Researcher: A phenylalanine sits on one of the target's helices, in a site that mixes hydrophobic side chains with glutamines and glutamates. The target is UPF0342 protein HMPREF9703_00954, and the binder is a nanobody, numbered sequentially along its chain.

Target sequence: MSVNIYDAANQLERDLRKTDQYKKLEEAFETLQKDDEAKALFDQFRLTQQTLQQKQMTGQEIGEDEAKQAQELSQKVGNNDVLSELIQAEQELGQMIEEINQIALKPIQELYQANQPKQPDLSVVPDEAENSEDN

Starting nanobody: EVQLVESGGGLVQPGGSLTLSCAASGFLVGLSTMAWYRQAPGKKRELVAAIALNGRTEYMDSVKGRFTISRDNAKNSVYLQMNSLRAEDTAVYYCARGPHFPLGRASWGQGTLVTVSS

Co-folded model of the target and the binder:
Amino acid sequence: MSVNIYDAANQLERDLRKTDQYKKLEEAFETLQKDDEAKALFDQFRLTQQTLQQKQMTGQEIGEDEAKQAQELSQKVGNNDVLSELIQAEQELGQMIEEINQIALKPIQELYQANQPKQPDLSVVPDEAENSEDN
Amino acid sequence: EVQLVESGGGLVQPGGSLTLSCAASGFLVGLSTMAWYRQAPGKKRELVAAIALNGRTEYMDSVKGRFTISRDNAKNSVYLQMNSLRAEDTAVYYCARGPHFPLGRASWGQGTLVTVSS
Repeated sequence: MSVNIYDAANQLERDLRKTDQYKKLEEAFETLQKDDEAKALFDQFRLTQQTLQQKQMTGQEIGEDEAKQAQELSQKVGNNDVLSELIQAEQELGQMIEEINQIALKPIQELYQANQPKQPDLSVVPDEAENSEDN
Repeated sequence: EVQLVESGGGLVQPGGSLTLSCAASGFLVGLSTMAWYRQAPGKKRELVAAIALNGRTEYMDSVKGRFTISRDNAKNSVYLQMNSLRAEDTAVYYCARGPHFPLGRASWGQGTLVTVSS
């Protein structure tokens, strides 16, 4: 009797849509769609994040004016109530997704823990008291 | 790619102080929501402090007034100043960048242990 893991995955997708975290994010996006200024600011911020992250990863320098403009944009985003609510909703949902991911990874992590390299096994010399220490 | 490295943990007496540091690479802390979490043995990981894009800070109730989160964009680092430490503050402390959709996961460091013991 094998399990179809994708039935469980599809049920998770359906249940996720019913969570308070998902509904909060959905509402935050609905509010964003009604606010053209917030939407433009959000899009500009996302593009700036991506561009500067790419520069840092490739060792390219970020110009002084570019850094100043990015900081000013970050302040505007953080001061915008619509975007602040969206970011908070993303954070709450992301924490839930990470917890779900850890649950799914647990059996795999248990296998690797059971097969970790160990210190030389002193029980091969049974006459000595065993020296155990917590990690 | 993205890395967060915590440091500054250790053994401290109740009432003492400790500064945790988090060095980030692969992204800019000034363009990210950053946070400190902690996890005591047998407990769930809990949010301790967060710093928003505009520099506003939030704290869990039990640390408010005792802990201060800050960041230094020039050093691409985040800090947690912990004062008036209590035994219940004993935990592994993690630095985190907030989640990025569609990536779906927060970026976490490996953690630094803080032990508050007389």

Modeller: Every structure and binding effect here is computed, and none is measured.

Researcher: What does L53D do in the binder's CDR2?

Modeller: Leu53 rests against target Phe45 and Val77, and its backbone hydrogen-bonds to Ser74. The predicted effect is strongly negative, so the starting design remains the incumbent. The variant has no reliable placement on the target. Aspartate probably pays heavily for bringing a charge into a hydrophobic patch.

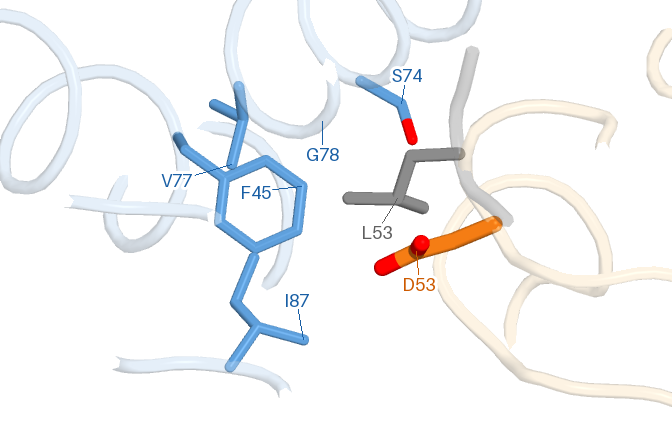
L53D, with the old side chain gray, the new one orange, and target residues including Phe45, Ser74 and Val77 blue. Each close-up shows one of several predicted models, with close polar atoms joined by dashes; only those that persist from model to model count as bonds in the text.

Researcher: And N54Y, next door?

Modeller: Binder Asn54 lies against target Gln75 and Gly78, hydrogen-bonding to the Gly78 backbone and to Asn79. The edit is computed to be unfavorable and is dropped. Its pose is uncertain, but a bulky ring is unlikely to reproduce the short amide's bonding geometry.

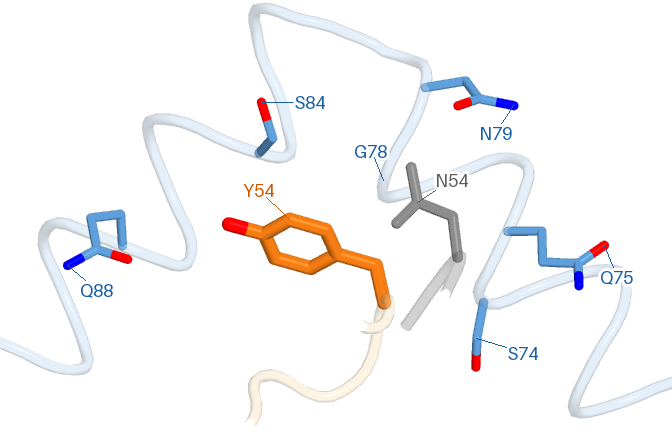
N54Y beside target Gln75, Gly78 and Asn79.

Researcher: What about L53M?

Modeller: This replaces the leucine at target Phe45 and Val77 with another hydrophobic residue. The predicted effect is negative, and leucine stays. No dependable pose emerges, though the result suggests that leucine's branched shape matters as well as its greasiness.

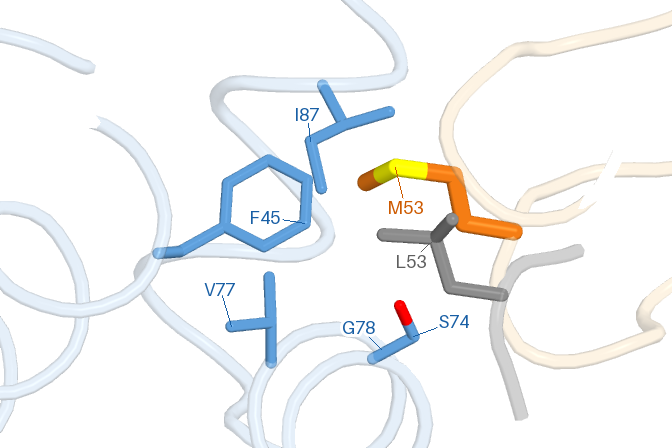
L53M near target Phe45, Val77 and Ile87.

Researcher: How does G98K fare in CDR3?

Modeller: Binder Gly98 has no persistent contact with the target. The edit is computed to be favorable and joins the incumbent. Lys98 has no lasting partner either, but other contacts change. Binder His100 gains a backbone hydrogen bond to target Gln49 and contact with Gln91, and the binder's Gly26 backbone bonds to target Gln56. Hydrogen bonds from binder Leu31 to target Gln49 and binder Tyr37 to target Gln95 disappear. Replacing a flexible glycine may help indirectly by shaping the loop.

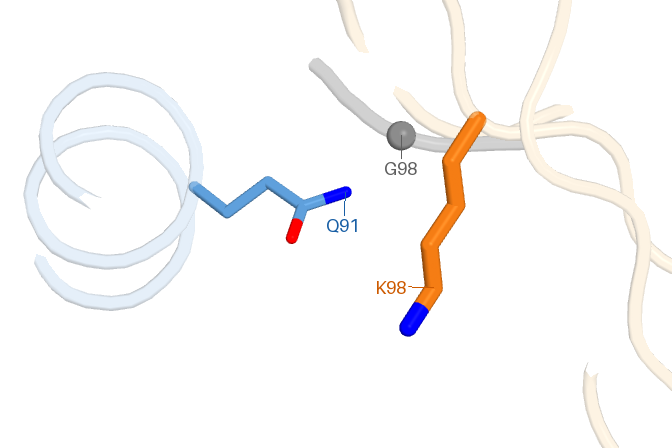
G98K with target Gln91.

Researcher: What happens with L53Y?

Modeller: In the incumbent, binder Leu53 nestles against target Phe45, Ser74 and Val77. Tyrosine is computed to be strongly unfavorable and is not kept. The complex cannot be modelled with confidence; the ring may be too large for the space.

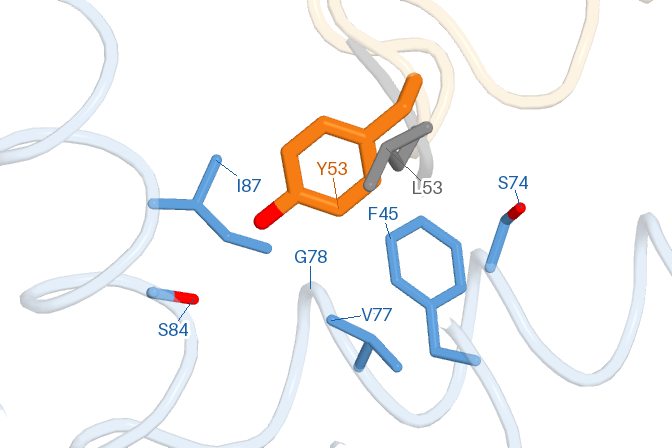
L53Y among target Phe45, Ser74, Val77 and Ile87.

Researcher: And A106H?

Modeller: Ala106, in the binder's CDR3, makes no regular contact with the target. The predicted effect is about neutral, leaving the incumbent unchanged. Histidine finds no partner either, which probably explains the indifference.

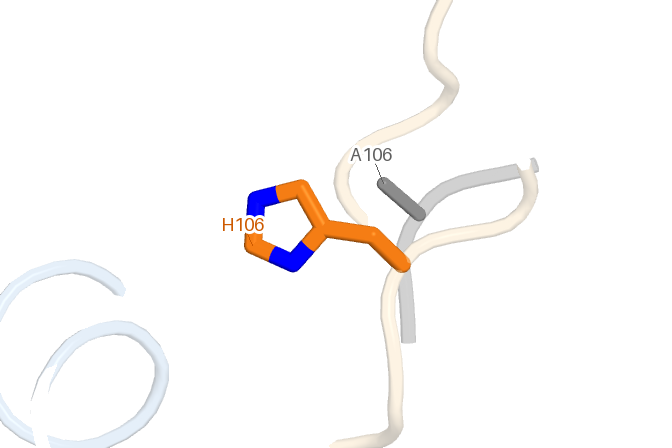
A106H, with no target residue close enough to draw.

Researcher: What does L53H do?

Modeller: It again removes the leucine that meets target Phe45, Ser74 and Val77. The predicted effect is strongly negative, so Leu53 remains. Histidine touches target Ser74 and Ile87 but leaves Phe45 and Val77. Binder Asn54 also loses its bond to target Asn79, and binder Gly26 its bond to target Gln56. A polar ring seems to fit this patch poorly and to disturb its neighbor.

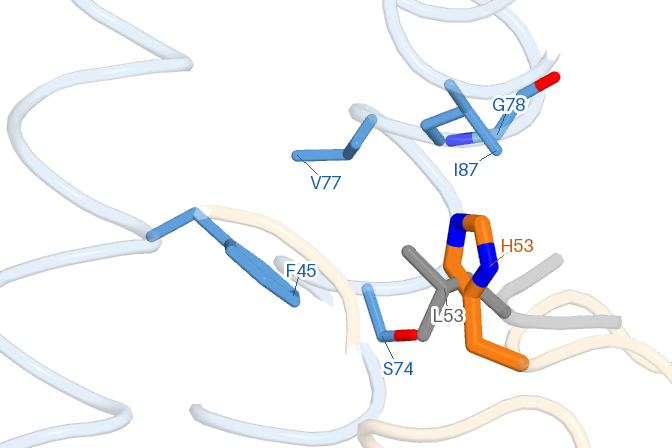
L53H with target Phe45, Ser74, Val77 and Ile87.

Researcher: What about F101E in CDR3?

Modeller: In the incumbent, binder Phe101 sits in a pocket of target Phe42, Phe45, Arg46, Val77, Leu83, Leu86 and Ile87, with backbone hydrogen bonds to Gln49 and Glu90. The edit is computed to be unfavorable and is set aside. Glutamate only grazes target Glu90, and the binder repositions, its His100 losing target Gln49 and Gln91 while its Leu31 gains Gln49 and Leu52. A carboxylate probably suits neither the oily pocket nor the nearby Glu90.

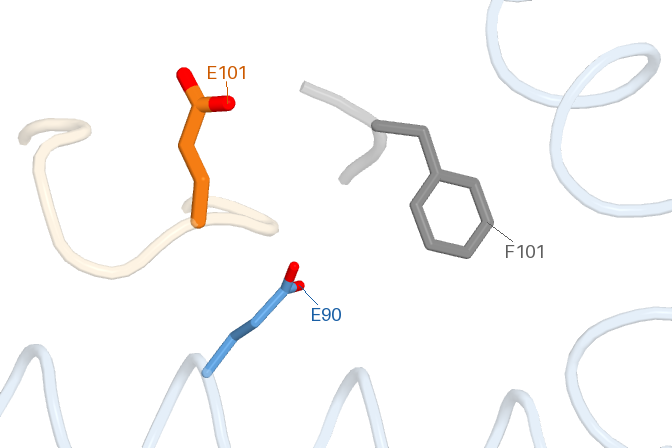
F101E near target Glu90, with the old binder laid onto the new pose.

Researcher: And F101G?

Modeller: This takes the ring out of the same pocket and leaves no side chain. The predicted effect is roughly neutral, and the incumbent keeps Phe101. Glycine retains the backbone bond to target Glu90 while the binder settles differently. Binder Phe27, Leu31 and Thr33 gain contacts with target Gln53, Gln49 and Gln91 respectively, while binder Gly26, Asn73 and His100 lose hydrogen bonds. The new contacts may offset the vacated pocket.

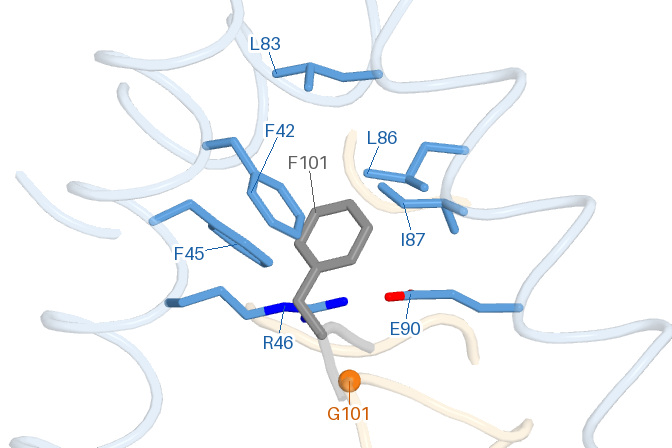
F101G with target Phe42, Phe45, Leu83, Leu86, Ile87 and Glu90.

Researcher: How does N54R compare?

Modeller: Binder Asn54 hydrogen-bonds to target Gln75, Gly78 and Asn79. Arginine has a negative predicted effect, so asparagine stays. It preserves the Gln75 and Gly78 contacts but misses Asn79. Elsewhere, binder Arg105 gains a bond to target Asn101, and binder Gly26 loses its bond to target Gln56. Together with the tyrosine result, this suggests that a compact amide fits better than a large side chain.

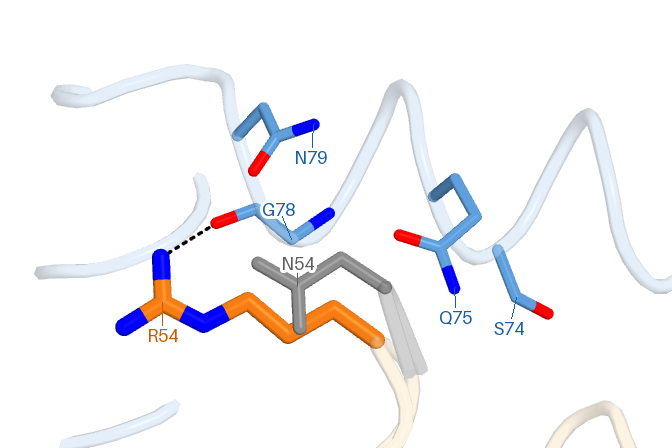
N54R beside target Gln75, Gly78 and Asn79.

Researcher: What does K98T change?

Modeller: Binder Lys98 has no stable target partner. The edit is computed to be about neutral, and lysine is retained. Threonine also lacks a partner, so the earlier gain may owe more to replacing glycine than to adding charge.

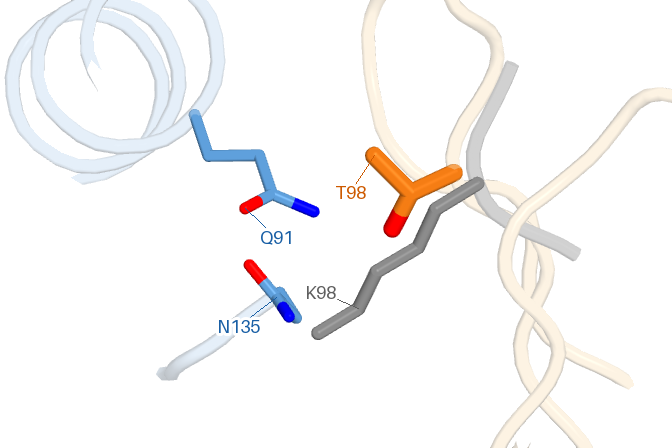
K98T with target Gln91 and Asn135.

Researcher: What about G30Y in CDR1?

Modeller: Binder Gly30 offers only a backbone hydrogen bond to target Ser74. The predicted effect is positive, and the incumbent becomes G30Y/G98K. Tyrosine keeps that bond and lies against target Ala70 and Gln71, although binder Gly26 loses its bond to target Gln56. The ring probably helps by covering helix surface that glycine cannot reach.

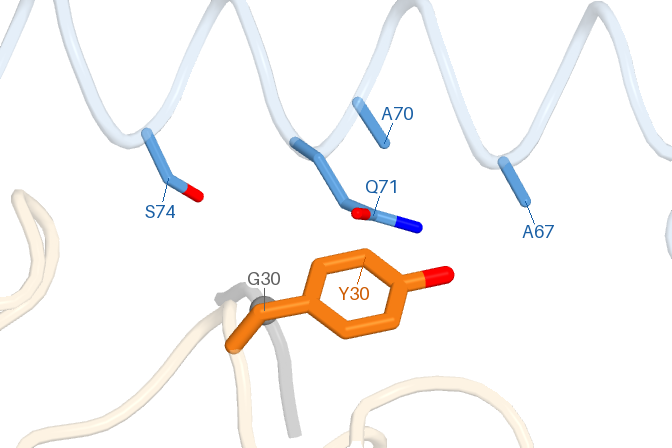
G30Y beside target Ala67, Ala70, Gln71 and Ser74.

Researcher: And P102Q?

Modeller: Pro102, in the binder's CDR3, brushes target Arg46 and Glu90. Glutamine is computed to be favorable and is carried forward. It makes only faint contact with target Gln49 and Glu90, while binder His100 loses target Gln91 and binder Leu103 loses target Glu90. These contacts do not explain the gain, though releasing proline's backbone constraint might.

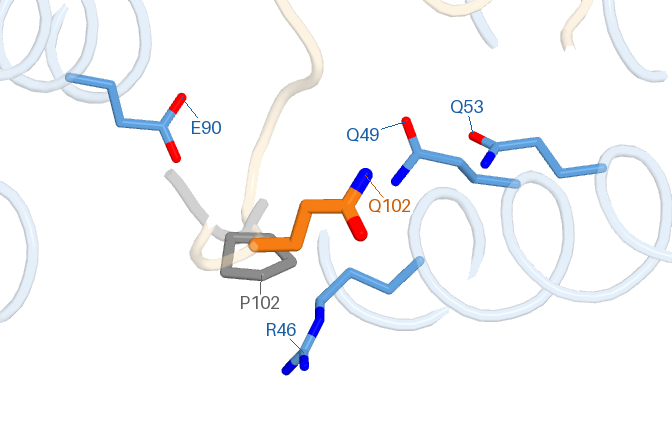
P102Q near target Arg46, Gln49, Gln53 and Glu90.

Researcher: What does F101G do on this incumbent?

Modeller: Binder Phe101 fills the same pocket, now with backbone bonds to target Arg46 and Glu90. Here the predicted effect is negative, so the ring stays. Glycine holds only Glu90, and the binder moves. Its Leu31 and Lys98 pick up target Gln49 and Gln91, but its His100 leaves target Ile87 and its Arg105 loses a salt bridge to target Glu98. With G30Y/P102Q present, the ring seems harder to compensate for, though neither edit can be singled out as the cause.

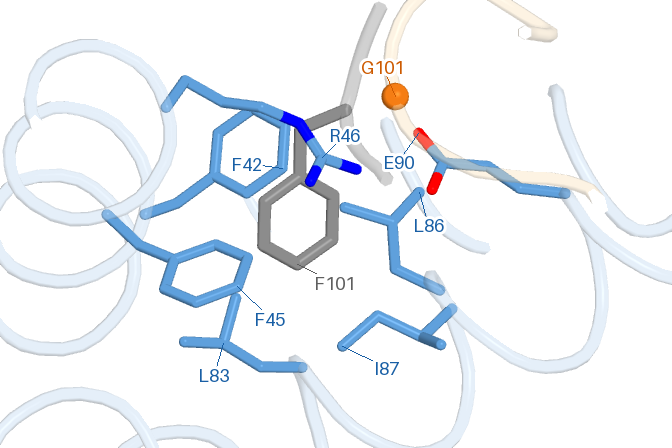
F101G with target Phe42, Phe45, Arg46, Ile87 and Glu90.

Researcher: How does R97E fare?

Modeller: Arg97, in the binder's CDR3, has marginal contact with target Gln49 and Gln53. Reversing its charge is computed to be about neutral, and the incumbent stands. Glutamate makes no sustained contact, suggesting that those glancing interactions contribute little.

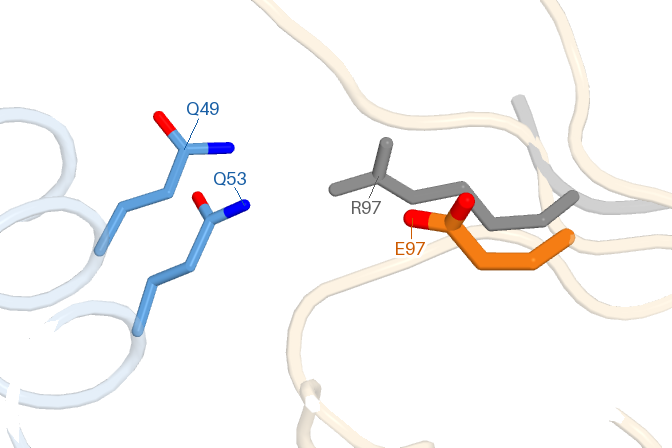
R97E near target Gln49 and Gln53.

Researcher: Which variant ranks highest overall?

Modeller: G30Y/G98K/P102Q does, with a strongly positive predicted effect relative to the start and a confidently modelled interface.

Its sequence: EVQLVESGGGLVQPGGSLTLSCAASGFLVYLSTMAWYRQAPGKKRELVAAIALNGRTEYMDSVKGRFTISRDNAKNSVYLQMNSLRAEDTAVYYCARKPHFQLGRASWGQGTLVTVSS

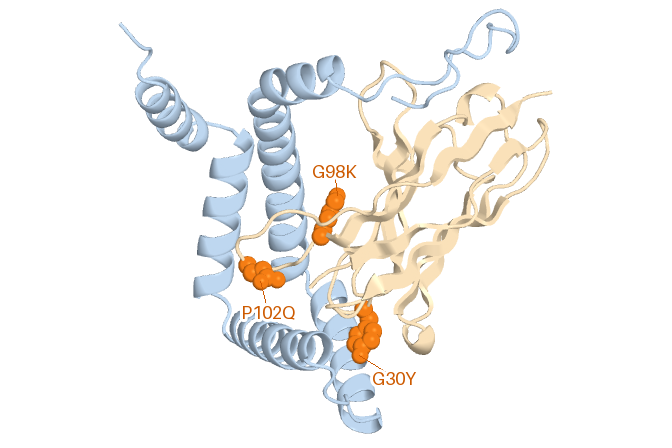
The whole final complex, with the target pale blue, the binder pale orange and the G30Y/G98K/P102Q side chains as orange spheres.

Researcher: So what does this target want from a binder?

Modeller: The predictions favor hydrophobic coverage around target Phe45, supplied by binder Leu31, Leu53 and Phe101. Position 53 does best with leucine, and the aromatic ring at 101 matters in the highest-ranked design, although glycine is tolerated in an earlier one. They also favor a short amide at binder position 54, bonding to target Gly78 and Asn79, and a tyrosine at 30 over target Ala70 and Gln71.

Other modelled contacts, untested by edits, join binder Leu28 to target Leu52 and Ile62, binder His100 to target Gln49 and Ile87, and binder Arg105 to target Glu98. In CDR3, lysine or threonine at 98 and glutamine at 102 are preferred, probably for loop shape. The predictions argue against aspartate, methionine, histidine or tyrosine at binder position 53, large side chains at 54, and a negative charge at 101.